A histidine, able to stack against nonpolar groups or trade hydrogen bonds with polar ones, stood at the head of a largely hydrophobic loop in the target, a YciI family protein from Actinomycetes.

Target sequence: MKYLLLIYGNPLNWEHPLFLRDPRFLALPEEERETLTARATALHEEITESGELLEGRALGDPAHARTVRVRDGITATTDGPFVEAKEQLAGYLLVDCDRPERAAEIAAGIPDARFAAVEVRPVEVRPVEVPPVADRPPSPAVAEDGGERRERLRPGPGAAPRARPRRSPP

Starting nanobody (VHH): EVQLVESGGGLVQPGGSLRLSCAASGYTSSIFAMGWYRQAPGKGREFVAAINNDGNTLYADSVKGRFTISRDNSKNTVYLQMNSLRAEDTAVYYCAAAVLRVSAVLYWGQGTQVTVSS

Structure prediction before any mutation:
């Protein structure tokens, strides 16, 4: 099952492209910073090799974000992110894990979980309405760039003799 | 995993030029920035230059105007053009690749020696 790991951070850290600049991380002894970095790198290698990591991206500075609303056919665009918060979405990982506990375990190993937060969000899979059969799109077989697998729900056998209330979906 | 292979270091006279290269391989699709650090004997590691996936660059004040970071069209190789070299530029230069902006996940090359002396 796919999970989106939403990594939050302090906007003051966006100035440097290569470092975690959280003041609490920077205040750690050098040995602790090295340990945390090595563990994060080892985690990234583990989930890359296992095929659990499908995609990851860093997002740009929220000061460069724009928020768009449409009300009564009128588009309004304002500068900045939609949510006014101290911590803003800084990036994400998309992972494919056998169990939700594994997704949470991966999130706990991301250093941002100590200084801000990592939100684990399941990616919803909707049942596919089947058109008249001509062709079926191939599933993407993607390791690192991400992919979405369509999953058909097995219909339970509709028991015609069931005494269930007739909330039958059409 | 990400692997970084550096080249281009060497011995050069003051005022000379060198061009460093760093090629990334392996799981490169999550790299959002690459750059260079240096470490002189007896000193800590110092940021030199970085370039992100959008092509935005950042330089340490000590190298602005003398060093230029760039990358090829594949985005897997970065270059550091070092002009007007000075004795204080003598260091081991390390390539770095950042995988997550805020998670401190960095991959490092093995380093290449740059020596600026008469």
């Amino acid at each position: 099952m796919k999970y989106l790991l939403l990594i939050y951070g302090n906007p003051l850290n966006w100035e440097h492209p290569l470092f975690l600049r959280d003041p609490r991380f920077l205040a750690l002894p050098e040995e602790e910073r090295e340990t945390l970095t090595a563990r994060a790198t080892a985690l990234h290698e583990e989930i890359t090799e296992s095929g659990e990591l499908l995609e990851g991206r860093a997002l740009g500075d929220p000061a460069h974000a724009r928020t768009v609303r449409v009300r009564d056919g009128i588009t309004a665009t304002t500068d900045g992110p939609f949510v006014e918060a101290k911590e803003q979405l800084a990036g994400y990982l998309l992972v494919d894990c056998d169990r939700p506990e594994r997704a949470a375990e991966i999130a706990a190993g991301i250093p941002d979980a100590r200084f801000a937060a990592v939100e684990v969000r399941p990616v919803e899979v909707r049942p596919v309405e089947v058109p008249p059969v001509a062709d079926r799109p191939p599933s993407p077989a993607v390791a690192e760039d991400g992919g979405e697998r369509r999953e058909r729900l097995r219909p339970g056998p509709g028991a015609a003799p069931r005494a269930r209330p007739r909330r039958s979906p059409p | 995993e990400v692997q970084l292979v550096e080249s281009g270091g060497g011995l050069v006279q003051p005022g000379g030029s060198l061009r460093l290269s760093c090629a990334a391989s392996g799981y490169t699709s999550s790299i959002f920035a690459m750059g260079w650090y240096r470490q002189a004997p007896g000193k800590g590691r110092e940021f030199v230059a970085a370039i992100n996936n959008d092509g935005n660059t950042l330089y340490a004040d000590s190298v602005k105007g003398r060093f230029t970071i760039s990358r090829d069209n594949s985005k897997n190789t970065v270059y550091l053009q070092m002009n007007s070299l000075r004795a204080e530029d003598t260091a081991v230069y390390y390539c770095a690749a950042a995988v997550l902006r805020v998670s401190a996940v960095l991959y490092w090359g093995q380093g290449t020696q740059v020596t600026v002396s008469s």

Every structure and effect described here came from computational prediction, and none was measured. Each variant was compared with the working design, the best one up to that point. Residues are numbered sequentially along each chain, not by an antibody scheme.

## G35W

The starting nanobody had no reliable placement on the target, so no partners could be assigned to G35 in its CDR1. Under G35W, predicted affinity moved downward. The placement remained uncertain, leaving no contacts to explain the decline, and glycine was kept.

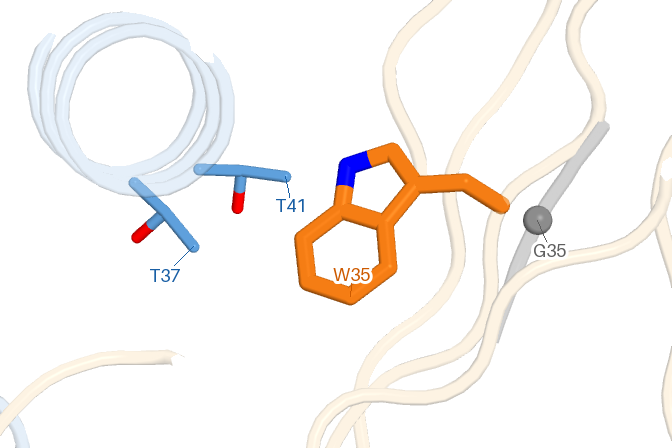
G35W near target T37 and T41, with the old binder laid onto the new pose, the old residue in gray, the new in orange and the target's in blue. Only one of the repeated predictions is pictured each time, with dashes for its possible hydrogen bonds; the text goes by what most predictions agree on, which may be fewer bonds.

## A50L

A50, in CDR2, likewise had no assignable partners. Variant A50L showed a computed loss in affinity. Again no dependable pose emerged to suggest a cause, and alanine stayed.

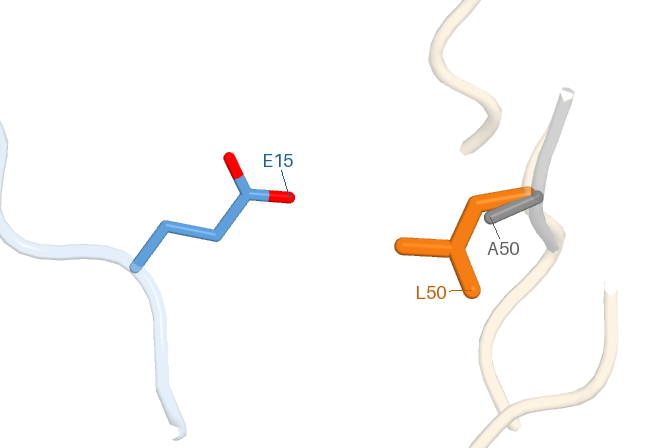
A50L near target E15, with the old binder laid onto the new pose.

## L58A+V102Y+A104P+L106A

One substitution in CDR2 and three in CDR3 were made together, all at positions without known contacts. Upon these changes, the complex was predicted to form about as readily as before. The binder still lacked a settled pose, and the set was not retained.

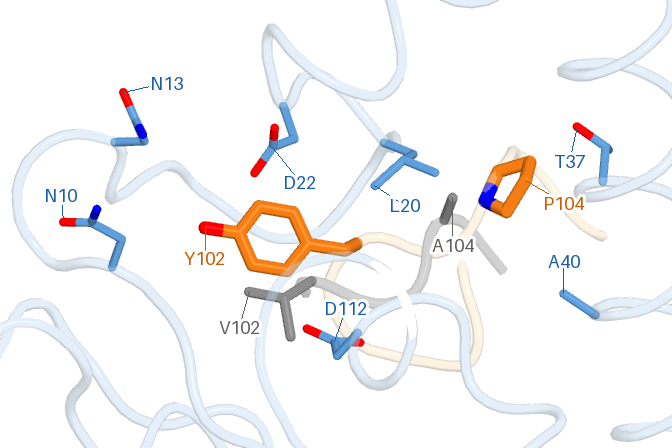
V102Y and A104P among target N10, N13, L20, D22, T37, A40 and D112.

## S30R+N56R+S103I+V105A

Arginines replaced S30 in CDR1 and N56 in CDR2, while CDR3 received isoleucine at 103 and alanine at 105. None of the old residues had defined partners. Under these substitutions, modelled affinity moved sharply upward, and the variant became the working design.

A credible pose now appeared. Binder R30 hydrogen-bonded to target H44 and T48, and binder A105 lay against T41 and H44 of the same helix. Binder R56 formed a salt bridge with target E15, and binder I103 met target I110. Long polar side chains and added nonpolar surface may together have fixed the orientation, although this variant alone could not apportion the credit.

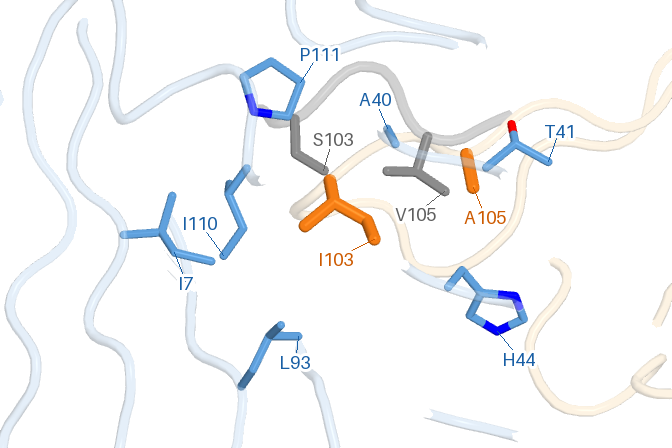
S103I and V105A with target I7, A40, T41, H44, L93, I110 and P111.

## A104Y

A104, in CDR3, rested against target F19. Variant A104Y showed a predicted loss in affinity and was set aside. The tyrosine reached target P17, L20 and T37, but the pose shifted. Although binder I103 gained target L93, binder R56, V102 and Y107 lost contacts with target E15, I7 and E45, respectively. The ring probably made room for itself at the expense of the wider interface.

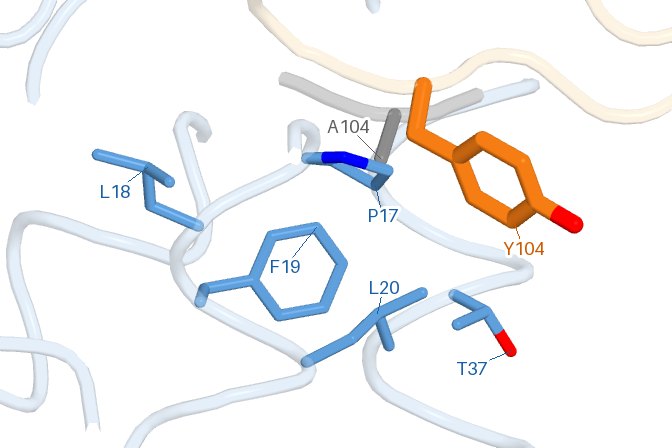
A104Y beside target P17, L18, F19, L20 and T37.

## R56N

This substitution restored the original asparagine where binder R56 had paired with target E15. Upon R56N, the complex was expected to form less readily. Asparagine found no steady partner, and the binder shifted, giving up contacts with target T37, T48 and I110 while gaining a hydrogen bond to the backbone of target L54. The reversion isolated a contribution from arginine, plausibly through its reach and charge, and R56 was kept.

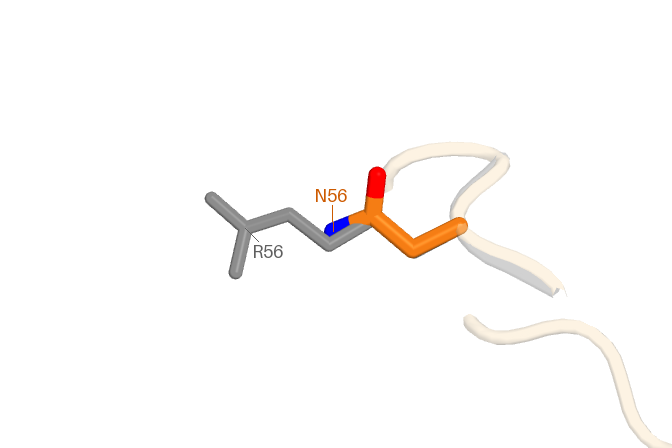
R56N, with the old binder laid onto the new pose and no target residue near enough to draw.

## L58D+A98P+V102L+L106I

L58 in CDR2 touched target H16 and P17. In CDR3, A98 touched target L18, V102 lay on the target's strands, and L106 met target F19 and T37 while its backbone bonded to target T41. Under the four substitutions, computed affinity fell steeply, and none was carried forward. No trustworthy pose remained. Proline or the altered aliphatic shapes might have distorted CDR3, but no single cause could be identified.

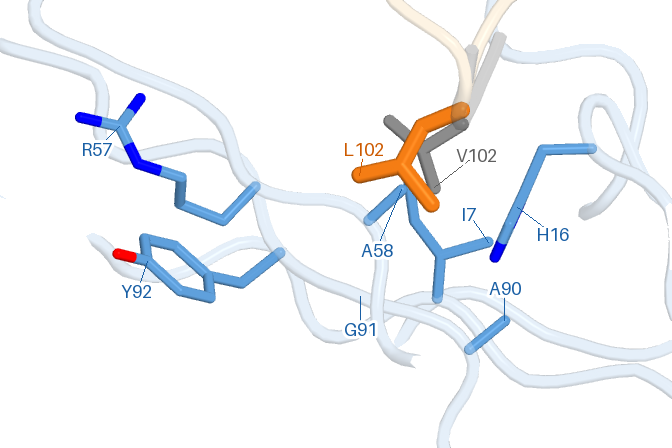
V102L with target I7, H16, R57, A58, A90, G91 and Y92.

## L58K

Here binder L58, the neighbour of target H16 and P17, was changed alone. Variant L58K registered a loss in predicted affinity, so leucine stayed. Lysine made no lasting contact, the pose moved, and the salt bridge to target E15 disappeared along with contacts to target T37 and T48. A positive charge may have been unwelcome beside a target loop that carried its own arginine, R21.

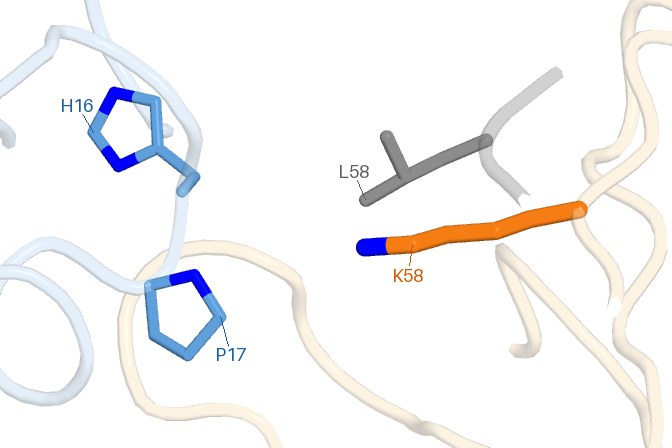
L58K next to target H16 and P17.

## A50M

In the working design, binder A50 fitted against target P17 and L18. Upon A50M, the modelled complex formed less readily, and the substitution was dropped. Methionine held no consistent contact, and hydrogen bonds to target T48 and E45 were lost elsewhere. Together with the earlier leucine result, this suggested that position 50 suited a small side chain.

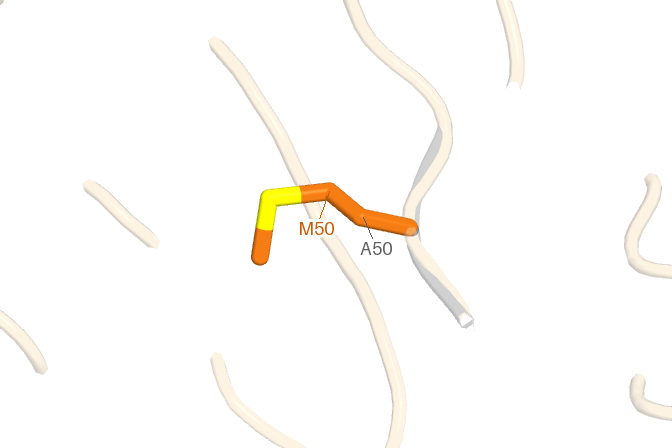
A50M, with the old binder laid onto the new pose and no target residue within drawing range.

## V102G

V102, in CDR3, was in contact with target I7, R57, A58, G91 and L93, all on strands. Under V102G, predicted affinity moved upward, and this became the working design.

Glycine only grazed target I7, I110, P111 and D112. Elsewhere, binder F32 gained target A58, framework F47 gained target H16, and binder R56 exchanged target E15 for D61, while binder L100 lost target H44. Removing the side chain, or freeing the backbone, may have let the rest of the binder settle better. Valine's many contacts had been a poor guide to its worth.

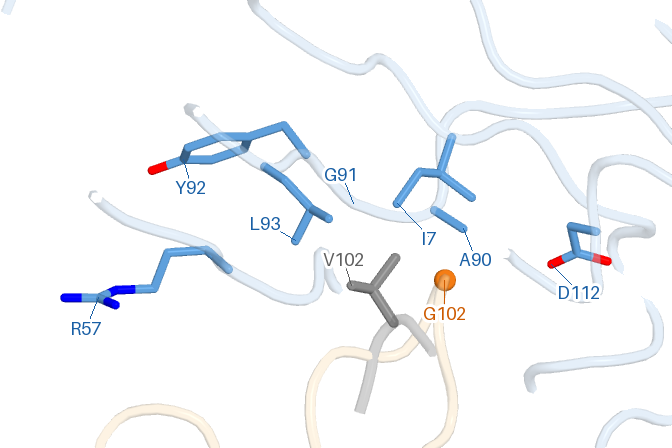
V102G with target I7, R57, A90, G91, Y92, L93 and D112.

## L100I

L100, in CDR3, lay against target G56 and L93. Variant L100I showed essentially no change in computed affinity. Isoleucine retained the L93 contact in a shifted pose, suggesting some tolerance for either aliphatic shape. The working design kept leucine.

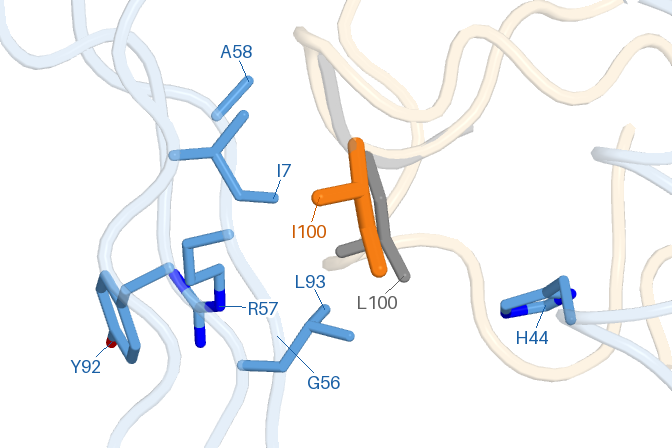
L100I with target I7, H44, G56, R57, A58, Y92 and L93.

## L106F

Binder L106 leaned on target T37, and its backbone hydrogen-bonded to target T41. Upon L106F, the complex was predicted to form far less readily, and leucine was retained. The variant could not be placed with confidence. A rigid aromatic ring may have been too bulky where the CDR3 backbone approached the helix so closely.

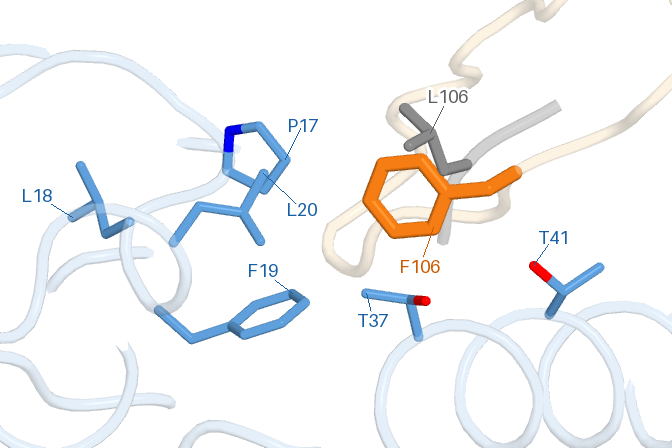
L106F near target P17, L18, F19, L20, T37 and T41.

## R30S+A98G+G102Y+A105S

Binder R30 bonded to target H44 and T48 and touched L53. In CDR3, A98 met target L18, G102 brushed target I7 and I110 to D112, and A105 met target T41 and H44. Under these four substitutions, expected affinity dropped sharply, and the variant was discarded. It had no reliable pose. Lost hydrogen bonds and crowding at 102 were both plausible causes, but they could not be separated from the other changes.

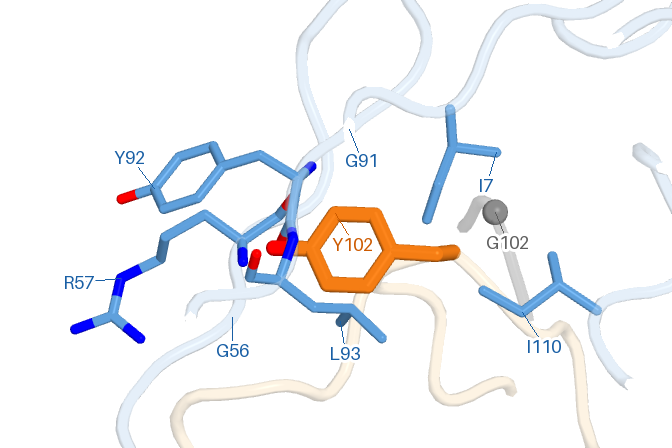
G102Y, with the variant laid onto the earlier design's pose, among target I7, G56, R57, G91, Y92, L93 and I110.

## S29W+D54S+R101M+G102Y

S29 in CDR1 skimmed target R57, D54 in CDR2 had no steady partner, and G102 made only glancing contacts. Binder R101, in CDR3, lay against target W14, A58 and A90 and bonded to the backbone of target L59. The variant showed a large predicted loss in affinity and was not kept. Its placement became uncertain. G102Y had now appeared in two steep declines, which cast suspicion on bulk there, but the loss of R101 could equally have mattered.

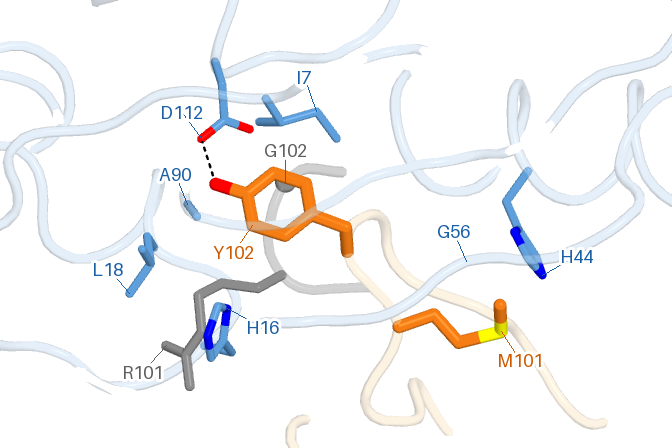
G102Y and R101M with target I7, H16, L18, H44, G56, A90 and D112.

## L58D

Binder L58 still rested on target H16 and P17. Upon L58D, the complex was predicted to form more readily, and the substitution was adopted.

Aspartate preserved both contacts and added a hydrogen bond to target H16 and a salt bridge with target R21. Binder F32 gained target L18 and F19, and binder F47 also reached L18, while binder A33, A98 and L100 lost contacts with target P17, L18 and G56, respectively. The opposite effects of lysine and aspartate pointed to charge complementarity. The earlier decline of a set containing L58D probably arose from its companions or its different background.

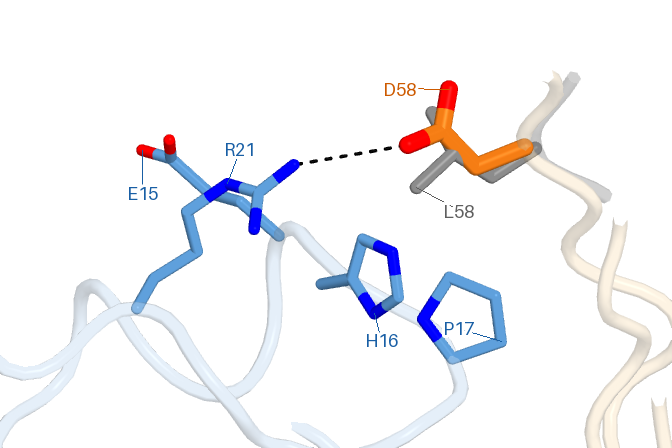
L58D with target E15, H16, P17 and R21.

## The resulting interface

The best design overall was S30R+N56R+L58D+V102G+S103I+V105A, with a confidently modelled interface and predicted binding far better than that of the start.

Final sequence: EVQLVESGGGLVQPGGSLRLSCAASGYTSRIFAMGWYRQAPGKGREFVAAINNDGRTDYADSVKGRFTISRDNSKNTVYLQMNSLRAEDTAVYYCAAAVLRGIAALYWGQGTQVTVSS

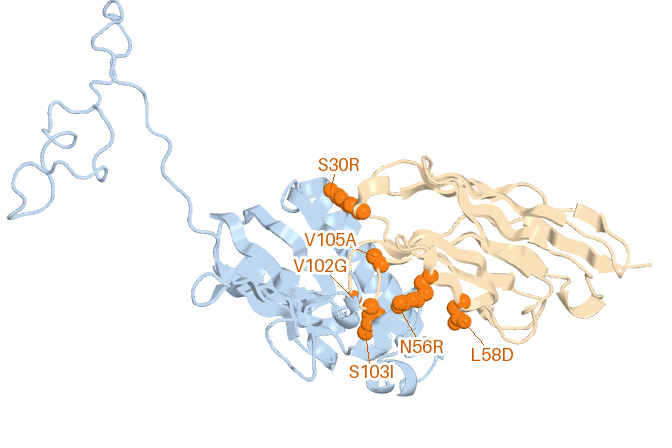
The whole final complex, with the target in pale blue, the binder in pale orange and side chains that differ from the start as orange spheres.

At the target loop from H16 to R21, the predictions favored nonpolar packing with a polar rim. Binder F32, Y37 and F47 gathered around target L18, a small alanine fitted at 50, and aspartate at 58 complemented target H16 and R21. Arginine was preferred to asparagine at binder position 56, though its partner varied and was finally the backbone of target W14.

Along the target helix from T37 to T48, the favored design offered hydrogen bonds from R30, Y107 and the backbone of L106, with A105 packed close. Binder L100 and R101 covered the target's strands, and binder I103 lay against target F25, P111, D112 and F115. Of these positions, only 100 and 106 were varied alone, so the roles of the others rested mainly on modelled contacts.

The predictions disfavored lysine at binder position 58 and, repeatedly, added bulk: leucine or methionine at 50, tyrosine at 104, phenylalanine at 106, and even valine rather than glycine at 102. They favored a binder that stayed compact where the surfaces came close and placed its charged groups within reach of complementary partners.